Substitutions in a nanobody directed against a phage related protein

The target is a phage related protein from Pseudomonadota, with the sequence: MTGGKYDDYLEQRGRLIILQQLACEFNGHMHEERIQGILDRYLISRSIEWVRTQLRKLSELGAVKLQQDGGKLIAGLTRVGRDHIERRSPLDGVAWPDDEA

The starting nanobody, numbered sequentially like the target and not by an antibody scheme, is: QVQLQESGGGLVQPGGSLRLSCAASGFVRSSTEENWVRQAPGEGREWVSSILKKGGSTYYADSVKGRFTIARDNVKNTLYLLMDSLKSDDTAVYYCARFYLFINPGVPPIASWGQGTQVTVSS

Backbone model:
């Protein structure tokens, strides 16, 4: 049993990775399938439905704005999401960025 | 650029033990999470174990719990996987991975992977 604590950690880390990657996008937007592929690089190999759950949670927090394109989600970083990754205002349920590289 | 190098793999009989090592070199001071992952022939990657920077918490996949132990030597900057009671199902290439969730929002988080070490459990 992988345990609920690790799954909670993965959700919180996954949400942080999503915000960090959006902040690096030239236009600040990313399709759900690309987000899924990025998360896989960090050992978060989950279904697209799981990814959508994280995106909706981030939207509820105000950290991303969601649009639809052909029934698929596109996430865009907001000022609220940027404030979290820049350590100005913490978001509940999103991992805190490390102080040191 | 961090470089990871696994070692300690080999051929072992069922019930045997091995210790895998993952040495890191380069600009890496510490990582957010260090991981062992394995891949058997023709299969996808399977997460094995993780150790977290905060608190040193360890986690294991159900398939290895009680048999494998993850540990870190902070002085040597080396990650270990102690594998006991090995089974044929443990046959795989084992990789270490380190993740860095940075404070600099203009720099993407980093995932660094080693080249892998083969573990073969066969009678």
């Amino acid at each position: 049993m992988t345990g609920g604590k690790y799954d909670d950690y993965l959700e919180q880390r996954g949400r942080l990775i999503i915000l960090q990657q959006l902040a690096c996008e030239f236009n600040g937007h990313m399709h759900e399938e690309r987000i899924q592929g990025i998360l896989d690089r960090y050992l978060i190999s989950r279904s697209i439905e799981w990814v959508r759950t994280q995106l909706r949670k981030l939207s509820e927090l105000g950290a991303v704005k969601l649009q639809q394109d052909g029934g698929k989600l596109i996430a865009g970083l907001t000022r609220v999401g940027r404030d979290h990754i820049e350590r100005r205002s913490p978001l509940d349920g999103v991992a805190w960025p490390d102080d040191e590289a | 650029q961090v470089q990871l190098q696994e070692s300690g793999g080999g051929l072992v009989q069922p019930g045997g033990s091995l210790r895998l090592s993952c040495a890191a070199s380069g600009f890496v001071r510490s990582s957010t999470e260090e991981n062992w992952v394995r891949q058997a022939p023709g299969e996808g990657r399977e997460w094995v174990s993780s150790i977290l920077k905060k608190g040193g918490s360890t986690y294991y996949a159900d398939s290895v719990k009680g048999r494998f132990t993850i540990a870190r030597d902070n002085v040597k900057n080396t990650l270990y996987l102690l594998m006991d009671s090995l089974k044929s199902d443990d046959t795989a290439v084992y990789y270490c991975a380190r993740f860095y969730l940075f404070i600099n929002p203009g720099v993407p988080p980093i995932a660094s992977w080693g080249q892998g070490t083969q573990v073969t459990v066969s009678s």

All structures and outcomes described here are computed predictions, untested by experiment.

The first step puts aspartate in place of Phe99, alanine in place of Pro108 and leucine in place of Pro109, all in the binder's CDR3 loop. The variant comes out far behind in the prediction, and the starting sequence remains the working design. Originally, Phe99 rests against the target's Arg13, Tyr42 and Leu43, Pro108 against its Cys24, and Pro109 against its Gln20 and Tyr42. The variant cannot be placed reliably on the target. Burying a charge beside Tyr42 and Leu43 may be costly, but no single substitution can be blamed.

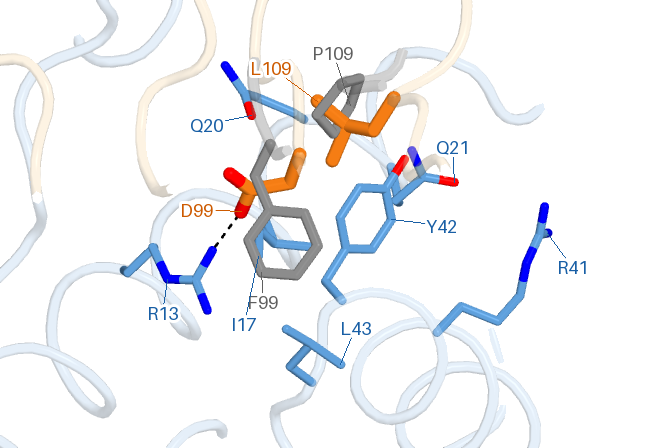
Aspartate in place of Phe99 and leucine in place of Pro109, with old side chains gray, new ones orange, and target residues including Arg13, Gln20, Tyr42 and Leu43 blue. These views use one predicted model apiece and draw its polar contacts as dashes; the discussion ignores those that don't recur across predictions.

Alanine in place of Pro105, also in CDR3, leaves predicted binding about the same and is not kept. Proline touches the target's Glu86, and alanine touches both Glu86 and Ile85, so the proline ring appears dispensable here.

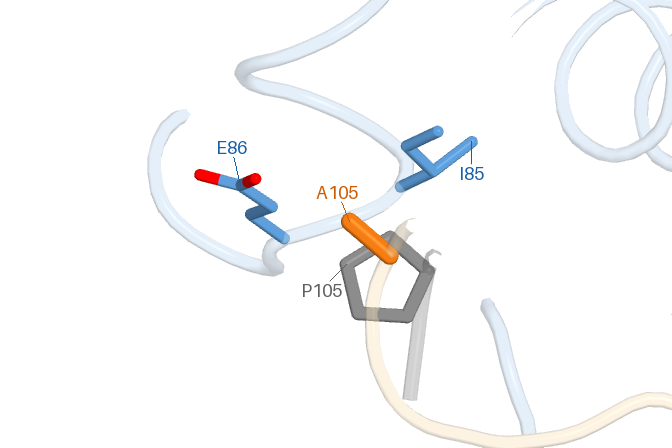
Alanine in place of Pro105, beside the target's Ile85 and Glu86.

Phenylalanine in place of Ile103 in CDR3 is predicted to strengthen binding and enters the working design. Isoleucine lies against the target's Arg87 and Asp98. Phenylalanine spans Ile85, Glu86 and Arg87, while its backbone hydrogen-bonds to that of Asp98. The broader ring probably covers this surface more fully.

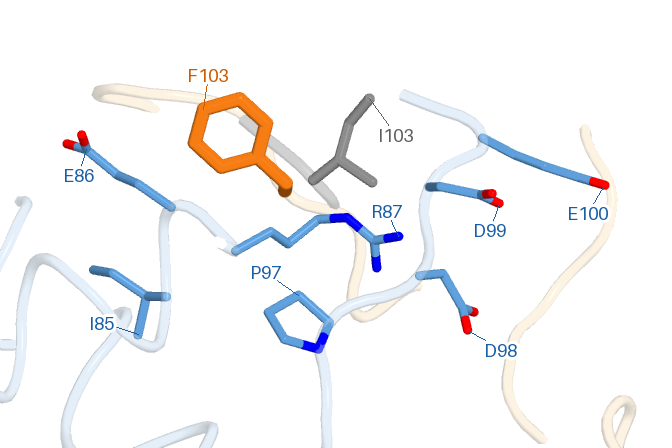
Phenylalanine in place of Ile103, with the target's Ile85, Glu86, Arg87 and Asp98.

The fourth step combines aspartate in place of Glu33 in CDR1 with phenylalanine in place of Leu101 and valine in place of Gly106 in CDR3. Together they are expected to reduce affinity and are set aside. Aspartate keeps the salt bridge to the target's Arg13 but loses glutamate's hydrogen bond and packing with Tyr9, plausibly because it is shorter. Phe101 retains leucine's contacts and adds the target's Tyr42, while position 106 stays peripheral. A salt bridge from binder Lys53 to target Asp98 also disappears.

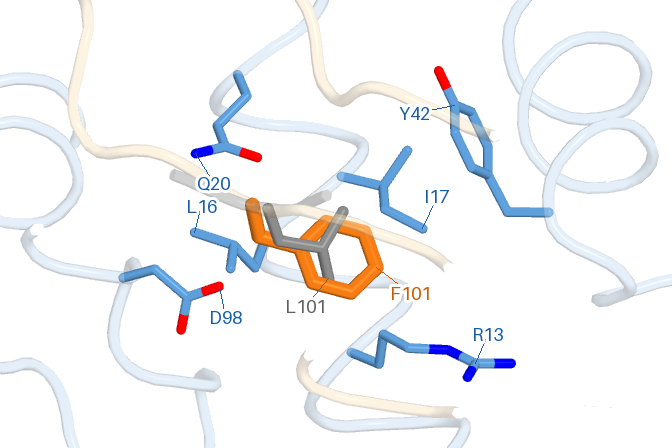
Phenylalanine in place of Leu101, among the target's Arg13, Leu16, Ile17 and Tyr42.

With glycine in place of Phe102, tyrosine in place of Phe103 and alanine in place of Pro109, the nanobody is less likely to bind, by the model, so the working design stands. Glycine preserves a backbone hydrogen bond to the target's Gln20 but gives up contact with Asp98, Glu100 and Ala101 in the target's tail. Position 103 loses target Ile85, and position 109 loses target Gln21. Any of these losses could contribute.

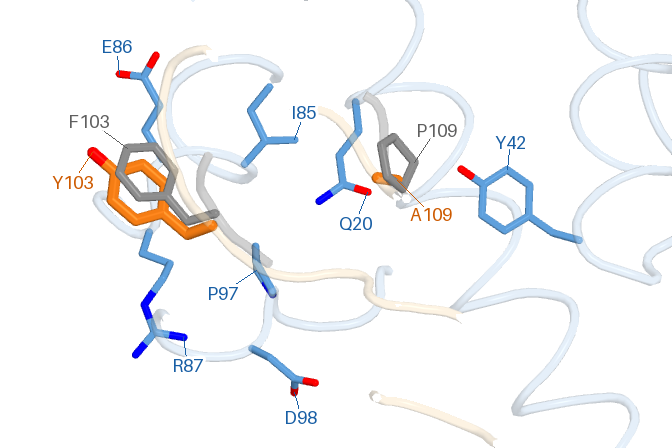
Tyrosine in place of Phe103 and alanine in place of Pro109, with the target's Gln20, Tyr42, Ile85 and Glu86.

Tryptophan in place of Glu33, tried alone, is predicted to weaken binding greatly and is discarded. Glutamate hydrogen-bonds to the target's Tyr9 and pairs with its Arg13, whereas tryptophan yields no dependable complex. A bulky, neutral ring cannot form that salt bridge and may also crowd the site.

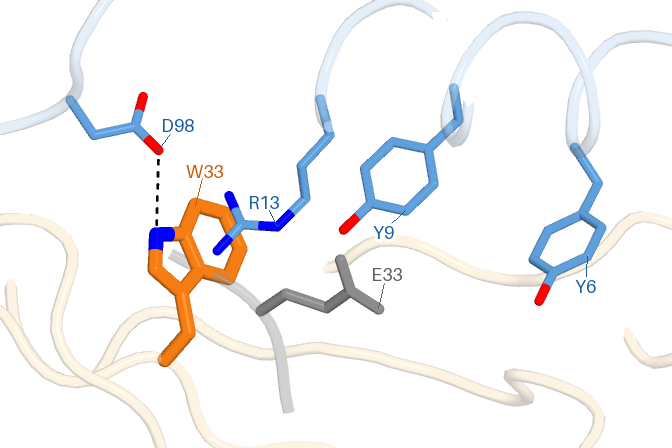
Tryptophan in place of Glu33, near the target's Tyr6, Tyr9 and Arg13.

The seventh step introduces phenylalanine in place of Leu101, arginine in place of Phe102 and alanine in place of Pro109. It falls far behind in the prediction and is not carried forward. Phe101 keeps leucine's partners, but Arg102 exchanges the backbone bond to the target's Gln20, and the packing along its tail, for a hydrogen bond to the Glu100 backbone. Ala109 loses Gln20 and Gln21. Withdrawal from Gln20 at both positions may explain part of the decline.

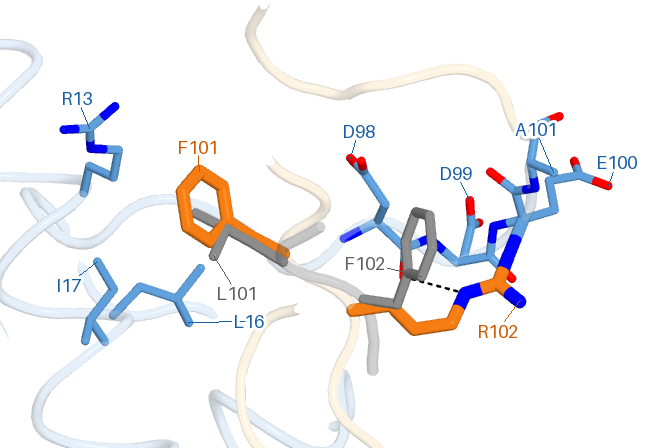
Phenylalanine in place of Leu101 and arginine in place of Phe102, with the target's Arg13, Ile17, Asp98 and Glu100.

The eighth step brings isoleucine in place of Phe99, tyrosine in place of Phe103 and arginine in place of Asn104. This set is expected to enhance affinity and joins the working design. Ile99 lets go of the target's Arg13 but keeps the hydrophobic contact with Tyr42 and Leu43. Tyr103 stays on the target's Ile85 and Glu86, losing Arg87 and the backbone bond to Asp98. Where Asn104 only grazes the tail, arginine forms a salt bridge with target Glu100. A positive charge suits this acidic stretch, although its contribution is not isolated.

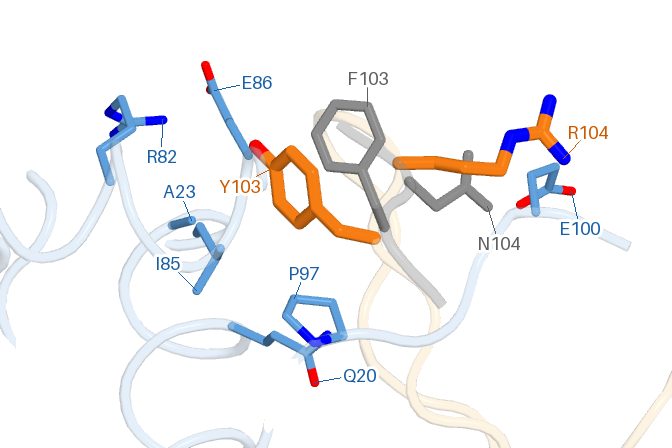
Tyrosine in place of Phe103 and arginine in place of Asn104, with the target's Ile85, Glu86 and Glu100.

Next come phenylalanine in place of Ser30 and lysine in place of Glu33 in CDR1, with alanine in place of Tyr59 in CDR2. By the model, binding becomes far less likely, and none is retained. No reliable arrangement of the chains emerges. Lysine would presumably repel the target's Arg13, which glutamate attracts, and alanine removes a ring that leans on the target's Lys5 and Tyr6.

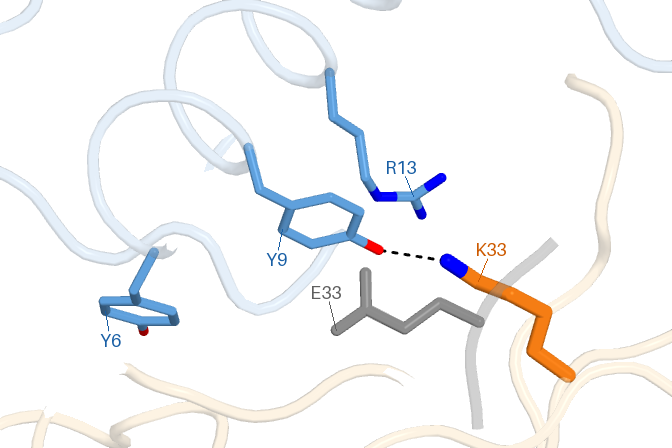
Lysine in place of Glu33, near the target's Tyr6, Tyr9 and Arg13.

Arginine in place of Leu52 in CDR2, serine in place of Phe102 and arginine in place of Tyr103 are predicted to weaken binding sharply and are dropped. The old side chains meet the target at Tyr9, at Asp98 and Glu100, and at Ile85 and Glu86, respectively. Losing so much nonpolar surface may be responsible, but the new complex is too uncertain to interpret.

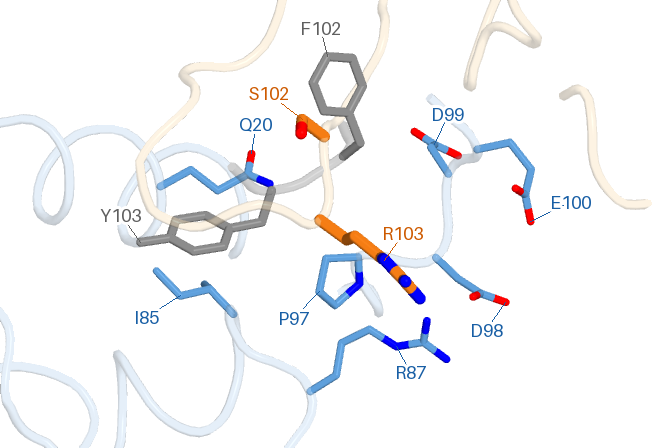
Arginine in place of Tyr103 and serine in place of Phe102, with the target's Gln20, Ile85, Arg87 and Asp98.

The eleventh step tries asparagine in place of Ser50 in CDR2, with tyrosine in place of Leu101 and isoleucine in place of Val107 in CDR3. A large reduction in affinity is expected, and the working design is unchanged. Asn50 keeps serine's hydrogen bond to the target's Tyr6, and position 107 remains marginal. Leu101 sits among the target's Arg13, Leu16 and Ile17 and bonds backbone to backbone with Asp98, whereas tyrosine loses both Leu16 and that bond. The larger, more polar side chain may fit poorly there.

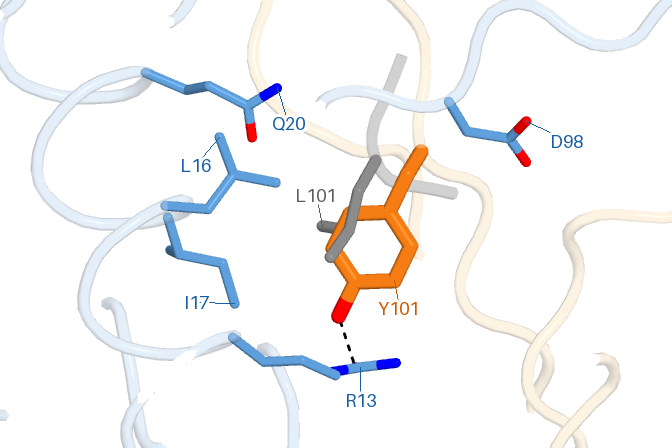
Tyrosine in place of Leu101, with the target's Arg13, Leu16, Ile17 and Asp98.

A variant with arginine in place of Tyr103, glycine in place of Pro108 and asparagine in place of Pro109 comes out far behind in the prediction and is set aside. Arg103 leaves the target's Ile85 and Glu86 and lies near its Arg87, where repulsion is likely. Gly108 loses target Cys24, and binder Arg104 loses its salt bridge. A new hydrogen bond from Asn109 to target Gln20 evidently does not compensate.

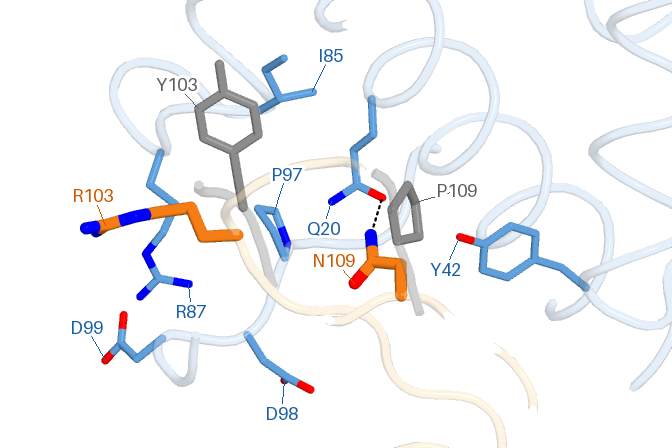
Arginine in place of Tyr103 and asparagine in place of Pro109, with the target's Gln20, Tyr42, Arg87 and Pro97.

Phenylalanine in place of Tyr103 is predicted to weaken binding, so tyrosine stays. Both rings contact the target's Ile85 and Glu86. The comparison isolates the hydroxyl group as useful in this background, though the contacts do not show why.

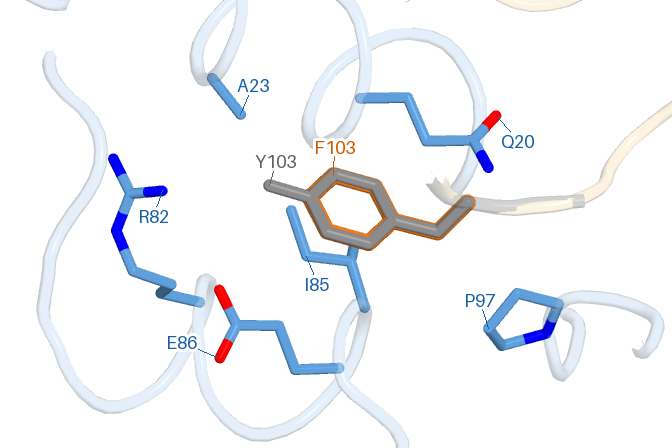
Phenylalanine in place of Tyr103, near the target's Arg82, Ile85 and Glu86.

Leucine in place of Pro109, now on its own, is expected to reduce affinity greatly and is not kept. It preserves proline's contacts with the target's Ile17, Gln20 and Tyr42 and adds Gln21, while neighbouring Pro108 loses target Cys24. Proline restricts the backbone, so its value may lie in shaping the loop, which an added contact cannot replace.

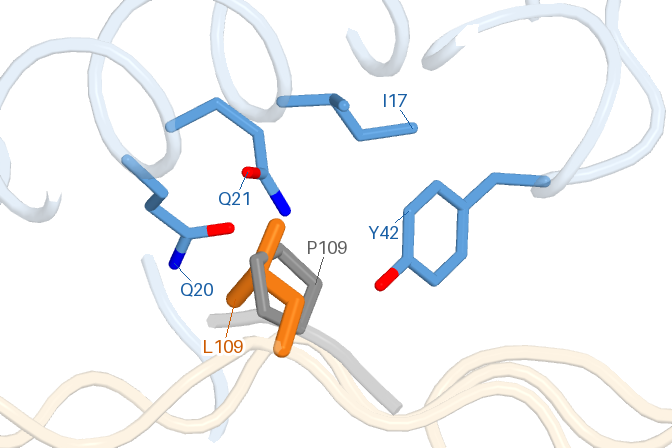
Leucine in place of Pro109, among the target's Ile17, Gln20, Gln21 and Tyr42.

The fifteenth step puts arginine in place of Ser31 in CDR1, glycine in place of Phe102 and leucine in place of Val107. It comes out ahead in the prediction and becomes the working design. Serine scarcely reaches the target's Asp98, whereas arginine forms a salt bridge with Asp99, again matching the acidic tail. Gly102 sheds the ring's contacts but keeps the backbone bond to target Gln20, and position 107 still only brushes target Cys24. Elsewhere, binder Asp62 and Tyr100 gain the target's Met1 and Asp98, respectively, while binder Thr32 and Glu33 lose hydrogen bonds to its Asp98 and Tyr6. The new charge pair is a plausible but unproven cause.

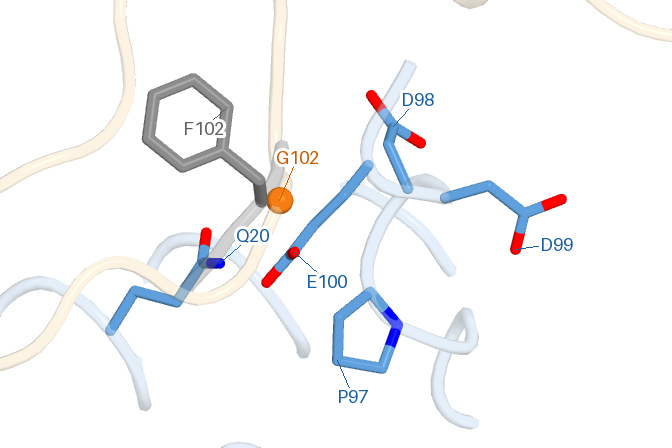
Glycine in place of Phe102, with the target's Gln20, Asp98 and Glu100.

Tyrosine in place of Glu33, isoleucine in place of Leu52 and methionine in place of Tyr103 make binding much less likely, by the model, and are discarded. Tyr33 touches the target's Tyr9 and Arg13 and hydrogen-bonds to Tyr6, but cannot supply the salt bridge. Ile52 still meets Tyr9. Met103 loses target Ile85 and the hydrogen bond that Tyr103 now makes to Glu86. The outcome fits a need for negative charge at position 33, without isolating it.

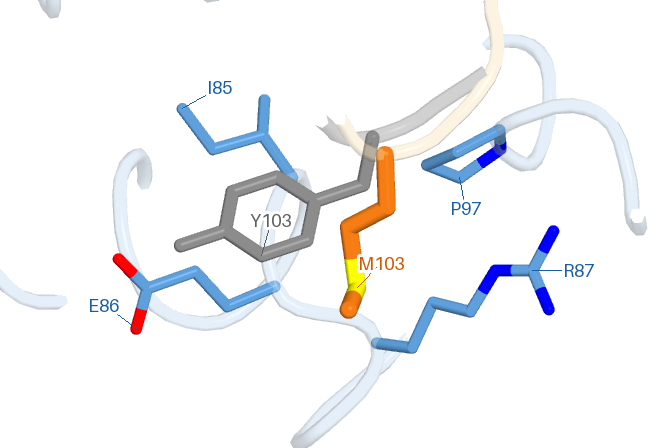
Methionine in place of Tyr103, beside the target's Ile85, Glu86 and Arg87.

With glycine in place of Tyr100, valine in place of Gly102 and phenylalanine in place of Tyr103, predicted binding is far weaker, and the working design stands. Gly100 loses the target's Asp98. Val102 touches the tail but lacks the backbone bond to target Gln20, and Phe103 no longer hydrogen-bonds to target Glu86. Binder Arg31 also loses Asp99, suggesting that the disturbance spreads beyond CDR3.

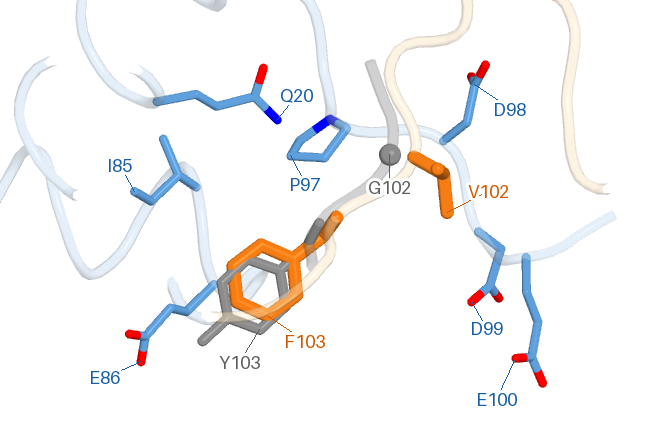
Phenylalanine in place of Tyr103 and valine in place of Gly102, with the target's Gln20, Glu86, Asp98 and Glu100.

Alanine in place of Ser30 is expected to reduce affinity and is not adopted. Either residue only skims the target's Ala101, but with alanine the adjacent Arg31 loses its packing and salt bridge with target Asp99. Serine may therefore act indirectly, by helping to position its neighbour.

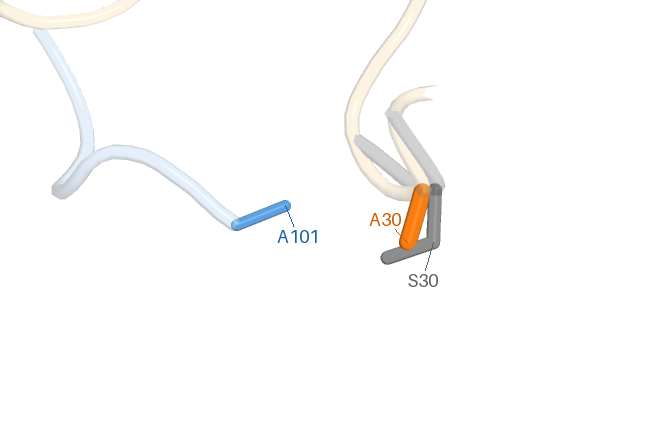
Alanine in place of Ser30, near the target's Ala101.

The best design overall is that of the fifteenth step, which comes out far ahead of the start in the prediction and has a confidently modelled interface. It carries Arg31, Ile99, Gly102, Tyr103, Arg104 and Leu107, and its sequence is: QVQLQESGGGLVQPGGSLRLSCAASGFVRSRTEENWVRQAPGEGREWVSSILKKGGSTYYADSVKGRFTIARDNVKNTLYLLMDSLKSDDTAVYYCARIYLGYRPGLPPIASWGQGTQVTVSS

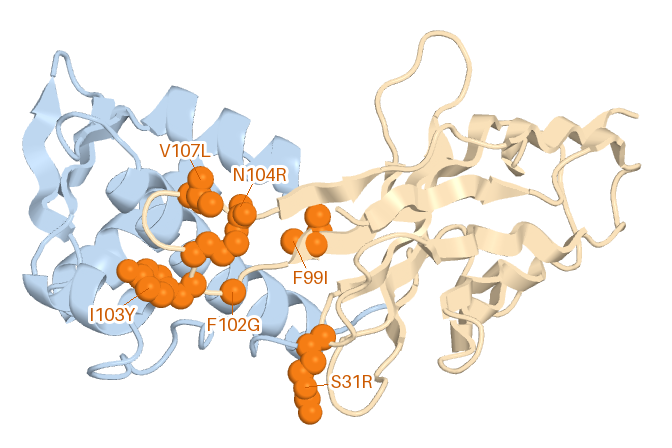
The whole final complex, with the target pale blue, the binder pale orange and the side chains that differ from the start as orange spheres.

Against this target, the predictions favor a CDR3 that lays nonpolar side chains on and beside the helices: isoleucine or phenylalanine at 99 for the target's Tyr42 and Leu43, leucine at 101 for its Arg13, Leu16 and Ile17, and proline at 109 for its Gln20 and Tyr42. Position 103 does best with an aromatic ring, preferably tyrosine, against the target's Ile85 and Glu86. At 102, the backbone bond to target Gln20 seems to matter more than a side chain. The binder's Val37, Trp47 and Trp113 add framework packing, and its Arg45 pairs with target Asp40, though these positions are untested.

The predictions also favor matched charges, with glutamate at 33 facing the target's Arg13 and Tyr9, and basic residues facing the acidic tail. Binder Arg31 and Lys53 pair with that tail in the final model, whereas the Arg104 bridge appears only earlier. The substitutions to avoid on direct evidence are tryptophan at 33, leucine at 109 and alanine at 30. With less certainty, because they occur only in combinations, the predictions also disfavor other replacements of Glu33 or Pro109, aspartate at 99, aromatic rings at 101 and arginine at 103.